# Designing a minibinder against a Nocardia DUF1918 protein

Target, a DUF1918 domain-containing protein from Nocardia: MHAKPGDWLVIEGHTVGCAVRRGLIEEVHSADGSPPYLVHWTDDGHRALTFPGPDAYVLTGSELRAQEEVAAARFSSMQHQPSHPV

Starting binder, 82 residues: SRRLIRRILRVVREMTKTVLPEHDIEHESRVNDEVIYFMYRFSLGLREDVFTRPISERKRRRFFRLTREFMGLYAIYRRLRQ

Backbone model:
């Protein structure tokens, strides 16, 4: 796993009800971009030096934007059928 | 083996707190060999920091004691993963 300051750390829940967690990588403490990272989490504003586990991955800012555009497109499609269960 | 991992995590946290007291340490509940290896690499980097940062002699001695403990635990961990 490799990251630069400005990249995003994402932890996806594998169970129903687990929220996706996203944090901005503010610092990288290795020369080669390997963990740990200083992460500023968007959900609680907490900043921690984080050792990512097997359920985490790194996105660039552009990759995160692309991921969110896909999610937005799916949501817009569901809006045409408001009675459709989520 | 869970006890060994918990001891490694505690020692890394104490080493980090000695040199970088402004940082909290986080990890996911699942800790695999890759996580332990990155903690090992990070601990080596902290040794460089202890010589370049303004820390007291007492903290420096504590750090080197913790380093010896970590290296002992890591050696056991590596043998168990063979």
């Amino acid at each position: 796993m490799h990251a630069k300051p400005g990249d995003w750390l994402v932890i996806e829940g594998h169970t129903v009800g687990c929220a996706v967690r996203r944090g901005l990588i503010e610092e990288v403490h290795s020369a080669d971009g390997s963990p740990p990272y200083l992460v500023h989490w968007t959900d609680d504003g907490h900043r921690a030096l984080t050792f990512p586990g097997p359920d985490a991955y790194v996105l660039t800012g552009s990759e995160l934007r692309a991921q969110e555009e896909v999610a937005a497109a799916r949501f817009s499609s569901m809006q045409h059928q408001p009675s459709h269960p989520v | 083996s869970r006890r060994l991992i918990r001891r490694i995590l505690r020692v890394v946290r104490e080493m980090t707190k000695t040199v970088l007291p402004e940082h909290d340490i986080e990890h996911e509940s699942r800790v695999n060999d890759e996580v332990i290896y990155f903690m090992y690499r990070f601990s080596l980097g902290l040794r460089e920091d202890v010589f370049t940062r303004p820390i007291s002699e007492r903290k420096r001695r504590r750090f080197f004691r913790l380093t010896r403990e970590f290296m002992g635990l890591y050696a056991i961990y590596r043998r168990l993963r063979q």

The site centres on a target strand, H46 to T50, and the loop that follows it, F51 to D55. The binder lays a loop along this stretch, pairing backbone to backbone with target L49 and F51, while its second helix rests against target S34, P35, P36 and F51.

Every structure and binding effect here is computed, so treat each as a model's plausible guess and not as a measurement. Edits always name binder residues, and each step starts from the best design so far.

## The binder loop and its flanking helices

Step 1. What does D24L do in the binder loop?

Prediction: The variant is expected to be a much weaker binder. D24 lies against target H46 and shares a backbone hydrogen bond with target L49. With leucine, the binder cannot be placed reliably, perhaps because this position suits a small polar side chain.

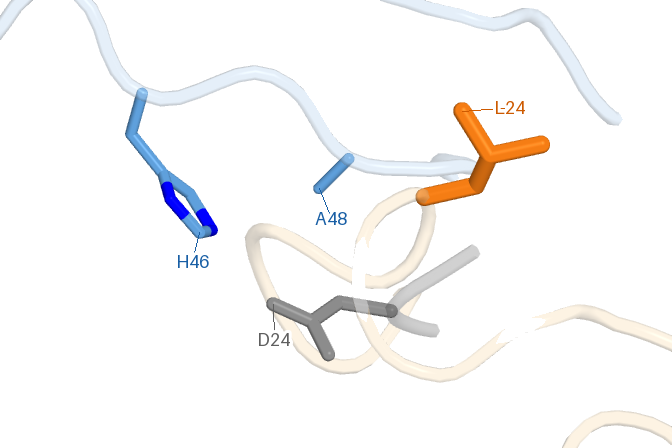
D24L overlaid on the earlier pose near target H46 and A48, with the old side chain gray, the new one orange and target residues blue. Throughout, dashed lines are the polar contacts of just the one model drawn; a bond that most other predictions lack is treated as absent in the text.

Step 2. How does T16L, in the first helix, fare?

Prediction: Much weaker binding is expected. T16 only grazes target L49, and the leucine variant has no dependable binding position. So slight a contact does not explain the loss.

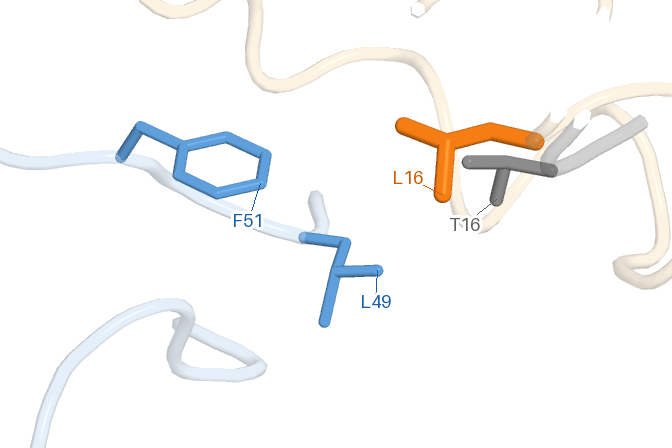
T16L overlaid on the earlier pose, beside target L49 and F51.

Step 3. What follows from I25V in the loop?

Prediction: This is expected to be a stronger binder, and it becomes the best design so far. Isoleucine touches target L49 and F51, whereas valine keeps only F51. Being one carbon smaller but still branched near the backbone, valine may fit the paired segment more comfortably.

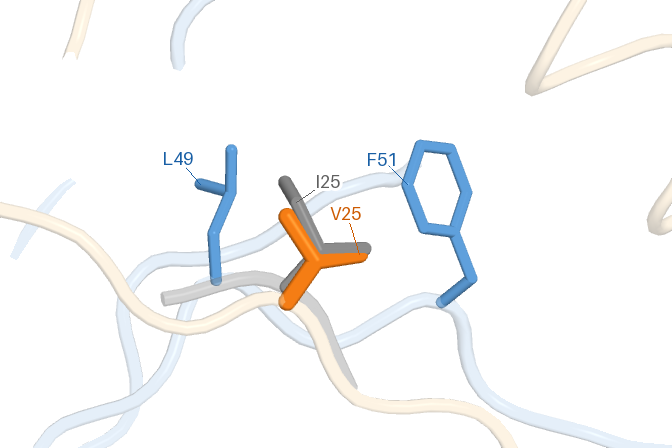
I25V beside target L49 and F51.

Step 4. What if V25L and E26W in the loop join M39I in the second helix?

Prediction: A much weaker binder is expected, with no trustworthy docked structure. Before the edits, V25 and M39 touch target F51, while E26 forms a salt bridge with target R21 and hydrogen bonds with target W41 and H46. Tryptophan cannot reproduce that network, a plausible cause, though no edit is tested alone.

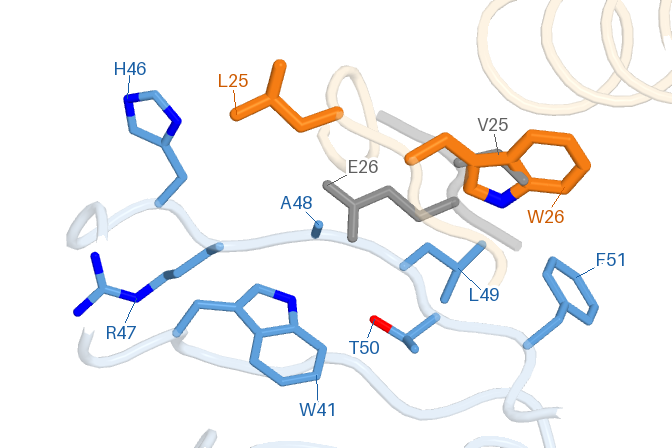
E26W and V25L with target W41 and H46 through F51.

Step 5. How does the loop respond to R30P?

Prediction: Binding is expected to weaken. R30 lies against target H14 and P54 and pairs its charge with target D55, but proline merely brushes P54. Binder E28 also trades a hydrogen bond to target G53 for one to F51, so a reshaped loop may matter alongside the lost charge.

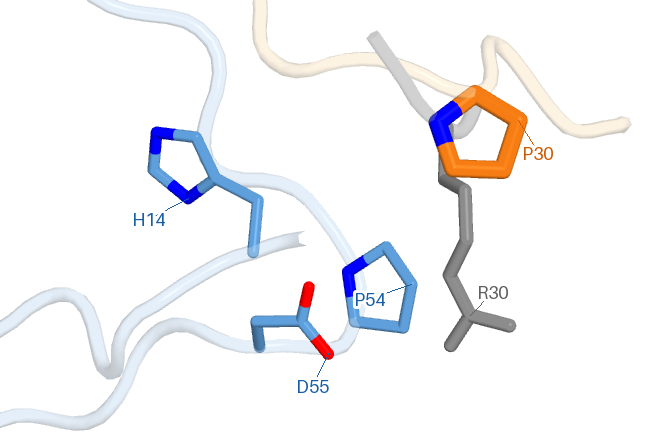
R30P near target H14, P54 and D55.

Step 6. What comes of combining V25L, H27R and M39S?

Prediction: The result is expected to be a much weaker binder. All three original residues meet target F51, H27 only lightly, and the variant finds no convincing placement. Disturbed packing around that ring is a possible cause, but the edits cannot be separated.

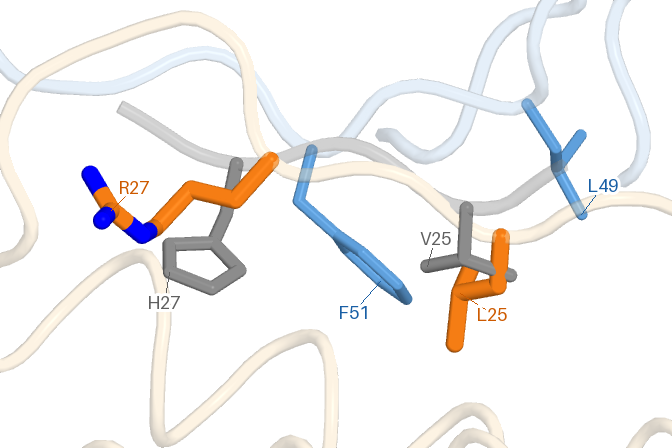
V25L and H27R beside target L49 and F51.

Step 7. What about the loop edits H23M, E26Y and N32Y?

Prediction: Far weaker binding is expected, and the modelled complex is uncertain. Originally H23 rests on target L38 and N32 skims target P54. As in step 4, an aromatic residue replaces the glutamate that pairs with target R21, which casts suspicion on E26Y without isolating it.

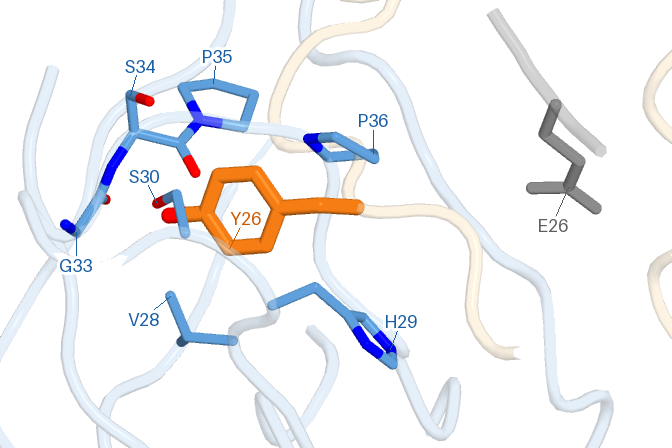
E26Y overlaid on the earlier pose, with target V28 through S30 and G33 through P36.

## The second helix near target P35

Step 8. What is the effect of F38N?

Prediction: This variant is expected to be a much stronger binder, and the edit is carried forward with I25V. Phenylalanine contacts target S34, P35 and F51, and asparagine retains the latter two. Elsewhere, binder R30 gains a hydrogen bond to target H14, binder E34 gains one to the backbone of target M1, and binder D24 and E26 lose their contacts with target H46. Replacing a bulky ring with a small amide may let the helix settle better.

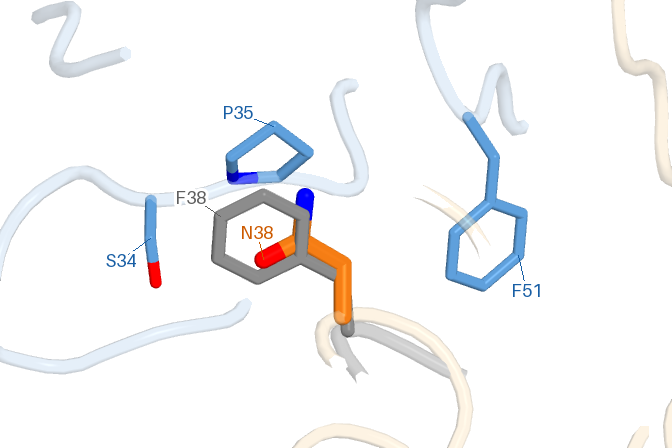
F38N with target S34, P35 and F51.

## Along the target strand and into its loop

Step 9. How does D24S fare in the binder loop?

Prediction: About the same binding is expected, so D24 stays. Serine preserves the backbone hydrogen bond with target L49, and binder E26 regains its bond to target H46. Read with step 1, this suggests that small size or polarity matters more here than negative charge.

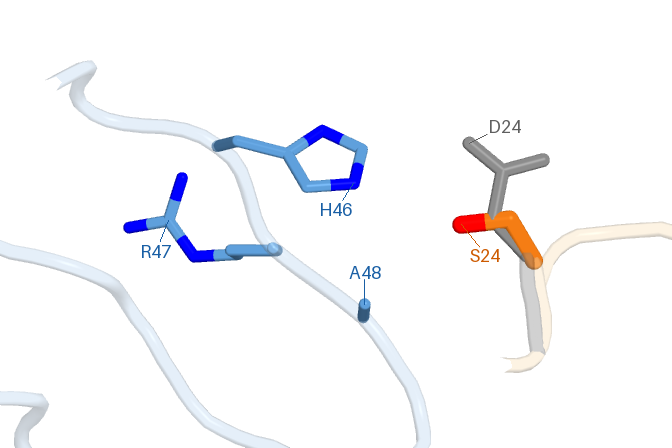
D24S near target H46, R47 and A48.

Step 10. What does V25A do next door?

Prediction: It is expected to make a much weaker binder. Valine presses against target F51, while alanine only grazes target L49. Binder V12 now reaches that ring, but the hydrogen bonds to target H14 and M1 disappear. A lone methyl group seems too small for the space valine fills.

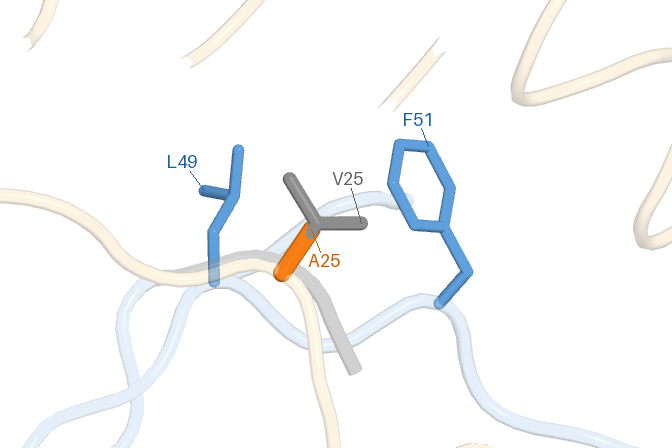
V25A beside target L49 and F51.

Step 11. What happens with E28D in the loop plus V35I and F42W in the second helix?

Prediction: Binding is expected to be much weaker. Aspartate loses the glutamate's contact with target I11 and its hydrogen bond to the backbone of target G53, yet remains near the like charge of target D55. Binder positions 35 and 42 keep their partners, while contacts with target M1, H14 and P54 vanish elsewhere. These conservative edits may together shift the binder.

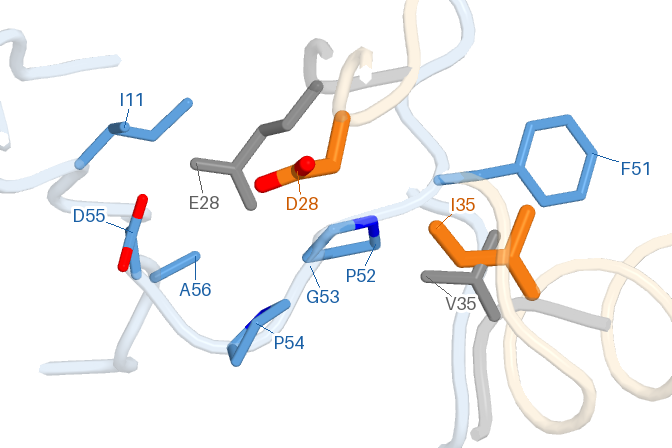
E28D and V35I with target I11 and F51 through A56.

Step 12. How do V12N in the first helix and L20F and E28P in the loop fare together?

Prediction: A stronger binder is expected, and all three edits enter the best design so far. N12 reaches target F51 and F20 reaches target H29, where neither predecessor had a steady contact. P28 gives up target I11 and the hydrogen bond to G53 to lie along target F51, P52 and G53. Proline removes a negative charge near target D55 and may stiffen the loop, though the credit belongs to the set. The gain comes despite binder R30 losing its bonds to target H14 and D55.

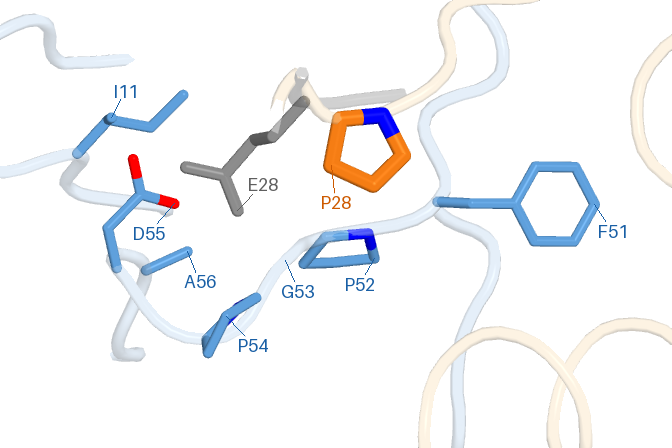
E28P with target I11 and F51 through A56.

Step 13. What results from P28L and R30E in the loop with R41A in the second helix?

Prediction: This combination is expected to bind much more weakly. Leucine keeps target P52 but exchanges F51 and G53 for I11 and T50. E30 still touches target P54, while A41 loses the arginine's salt bridge with target D32. A looser loop or an acid near target D55 could each contribute.

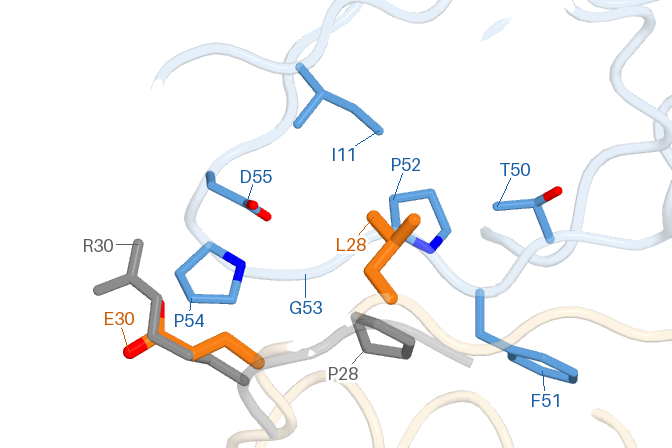
P28L and R30E with target I11 and T50 through D55.

## The helices around target F51 and the rim of the site

Step 14. What does R41H do on its own?

Prediction: Binding is expected to hold about level, and R41 is retained. The salt bridge with target D32 gives way to a histidine hydrogen bond with target S34. One polar contact apparently substitutes for the other.

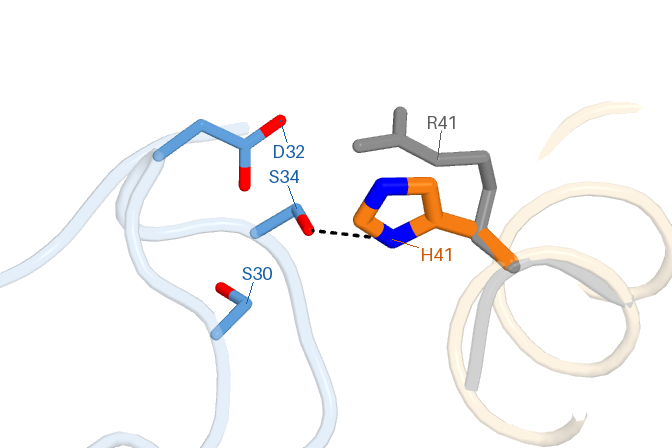
R41H near target S30, D32 and S34.

Step 15. How does the first helix take N12S?

Prediction: A comparable binder is expected, so N12 remains. Asparagine rests against target F51, which the shorter serine hardly reaches. That particular contact seems to contribute little.

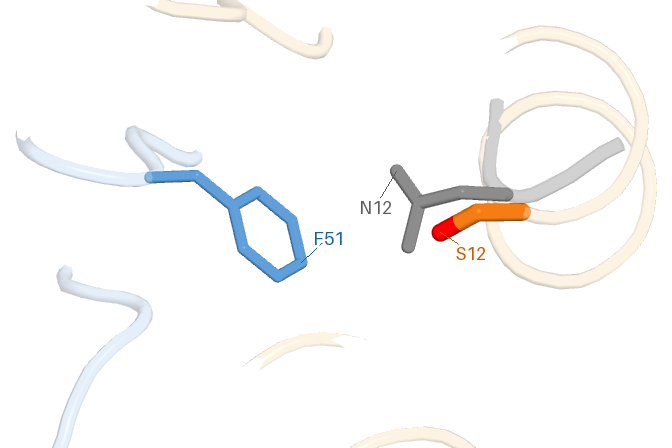
N12S beside target F51.

Step 16. What if T16I in the first helix accompanies H23L and H27Y in the loop?

Prediction: No real change in binding is expected, and the edits are not kept. I16 turns a glancing contact with target L49 into packing against both L49 and F51, and Y27 engages target F51 more fully than histidine. However, L23 keeps target L49 but loses L38, and binder N12 leaves target F51. The gains and losses may cancel. Isoleucine's acceptance here also suggests that size alone does not explain T16L.

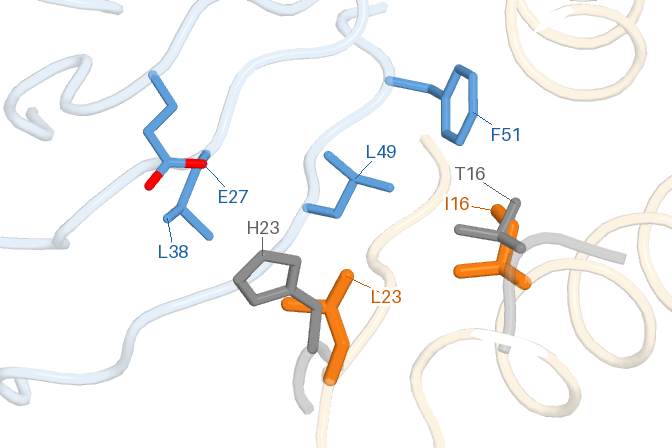
H23L and T16I with target E27, L38, L49 and F51.

Step 17. What follows from M39N in the second helix?

Prediction: The variant is expected to be a weaker binder. Both side chains touch target F51, which gains contact with binder H27 and loses binder N12. Flexible, nonpolar methionine probably suits the aromatic surface better than an amide, which is costly to remove from water.

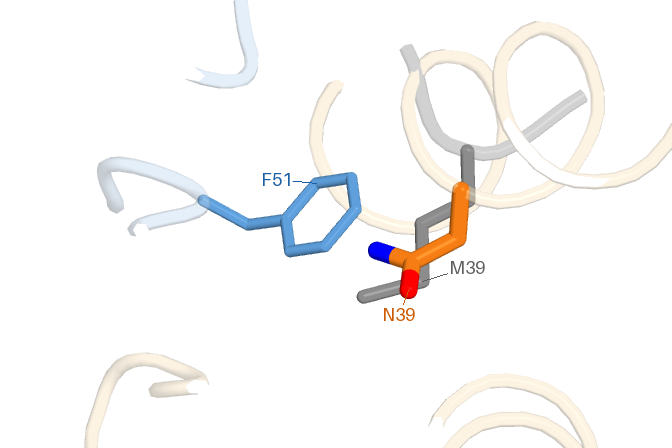
M39N beside target F51.

Step 18. How do the helix edits N12G, V35S and R41V fare?

Prediction: Weaker binding is expected. S35 hydrogen bonds to the backbone of target P52, which valine only skims. But G12 loses target F51, V41 loses the salt bridge with target D32, and binder R30 leaves target P54. Those losses, or glycine's tendency to loosen helices, may outweigh the new bond.

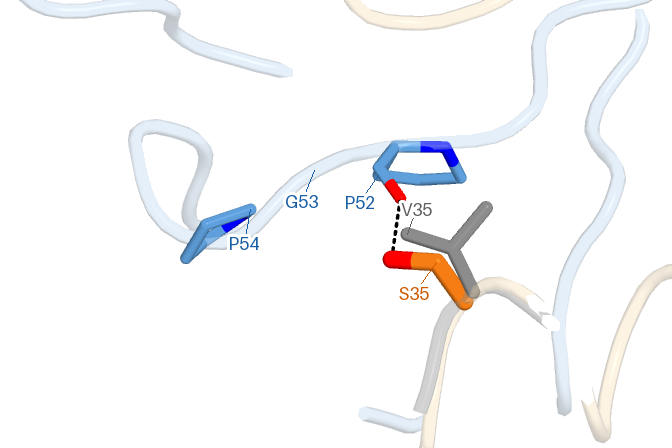
V35S near target P52, G53 and P54.

Step 19. What does the charge reversal D49K do in the second helix?

Prediction: Binding is expected to stay much the same, and D49 is kept. Aspartate has no consistent target partner, and lysine just brushes target H29, while binder H27 settles against target F51. Position 49 seems too peripheral for its charge to matter.

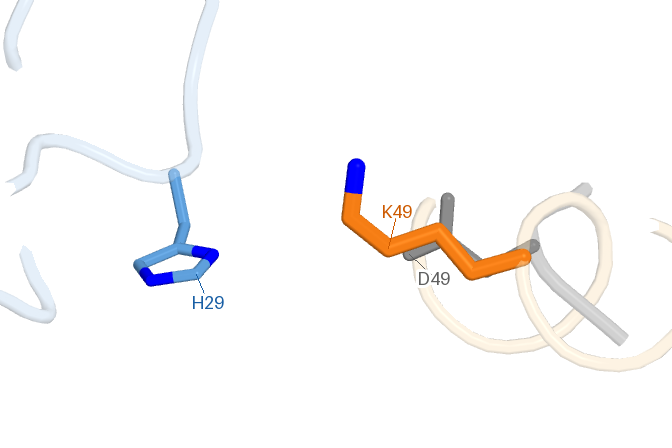
D49K near target H29.

## The whole interface

The best design overall comes from step 12. It carries V12N, L20F, I25V, E28P and F38N, has a confidently modelled interface, and is expected to be a much stronger binder than the start.

Final binder: SRRLIRRILRVNREMTKTVFPEHDVEHPSRVNDEVIYNMYRFSLGLREDVFTRPISERKRRRFFRLTREFMGLYAIYRRLRQ

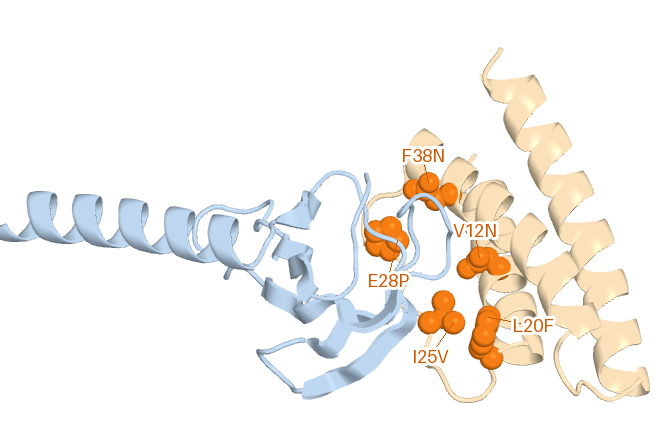
The final complex, with the target pale blue, the binder pale orange and side chains that differ from the start as orange spheres.

The predictions favor a binder loop whose positions 24 and 26 pair with the backbone of target L49 and F51. Position 24 suits a small polar residue, aspartate or serine, and position 25 prefers valine to isoleucine or alanine. Glutamate at 26 complements target R21 and W41, and proline at 28 follows target F51 to G53, although both preferences rest on combined edits.

On the binder's second helix, the predictions favor asparagine over phenylalanine at 38, methionine at 39 against target F51, and a polar partner such as arginine or histidine at 41. Binder F42 covers target P36 and F51, while positions 12 and 49 allow some variation.

The predictions argue against leucine at binder positions 16 and 24, alanine at 25, proline at 30, asparagine at 39 and, less certainly, aromatic residues at 26. They appear to favor a well-fitted loop over simply adding hydrophobic contact around target F51.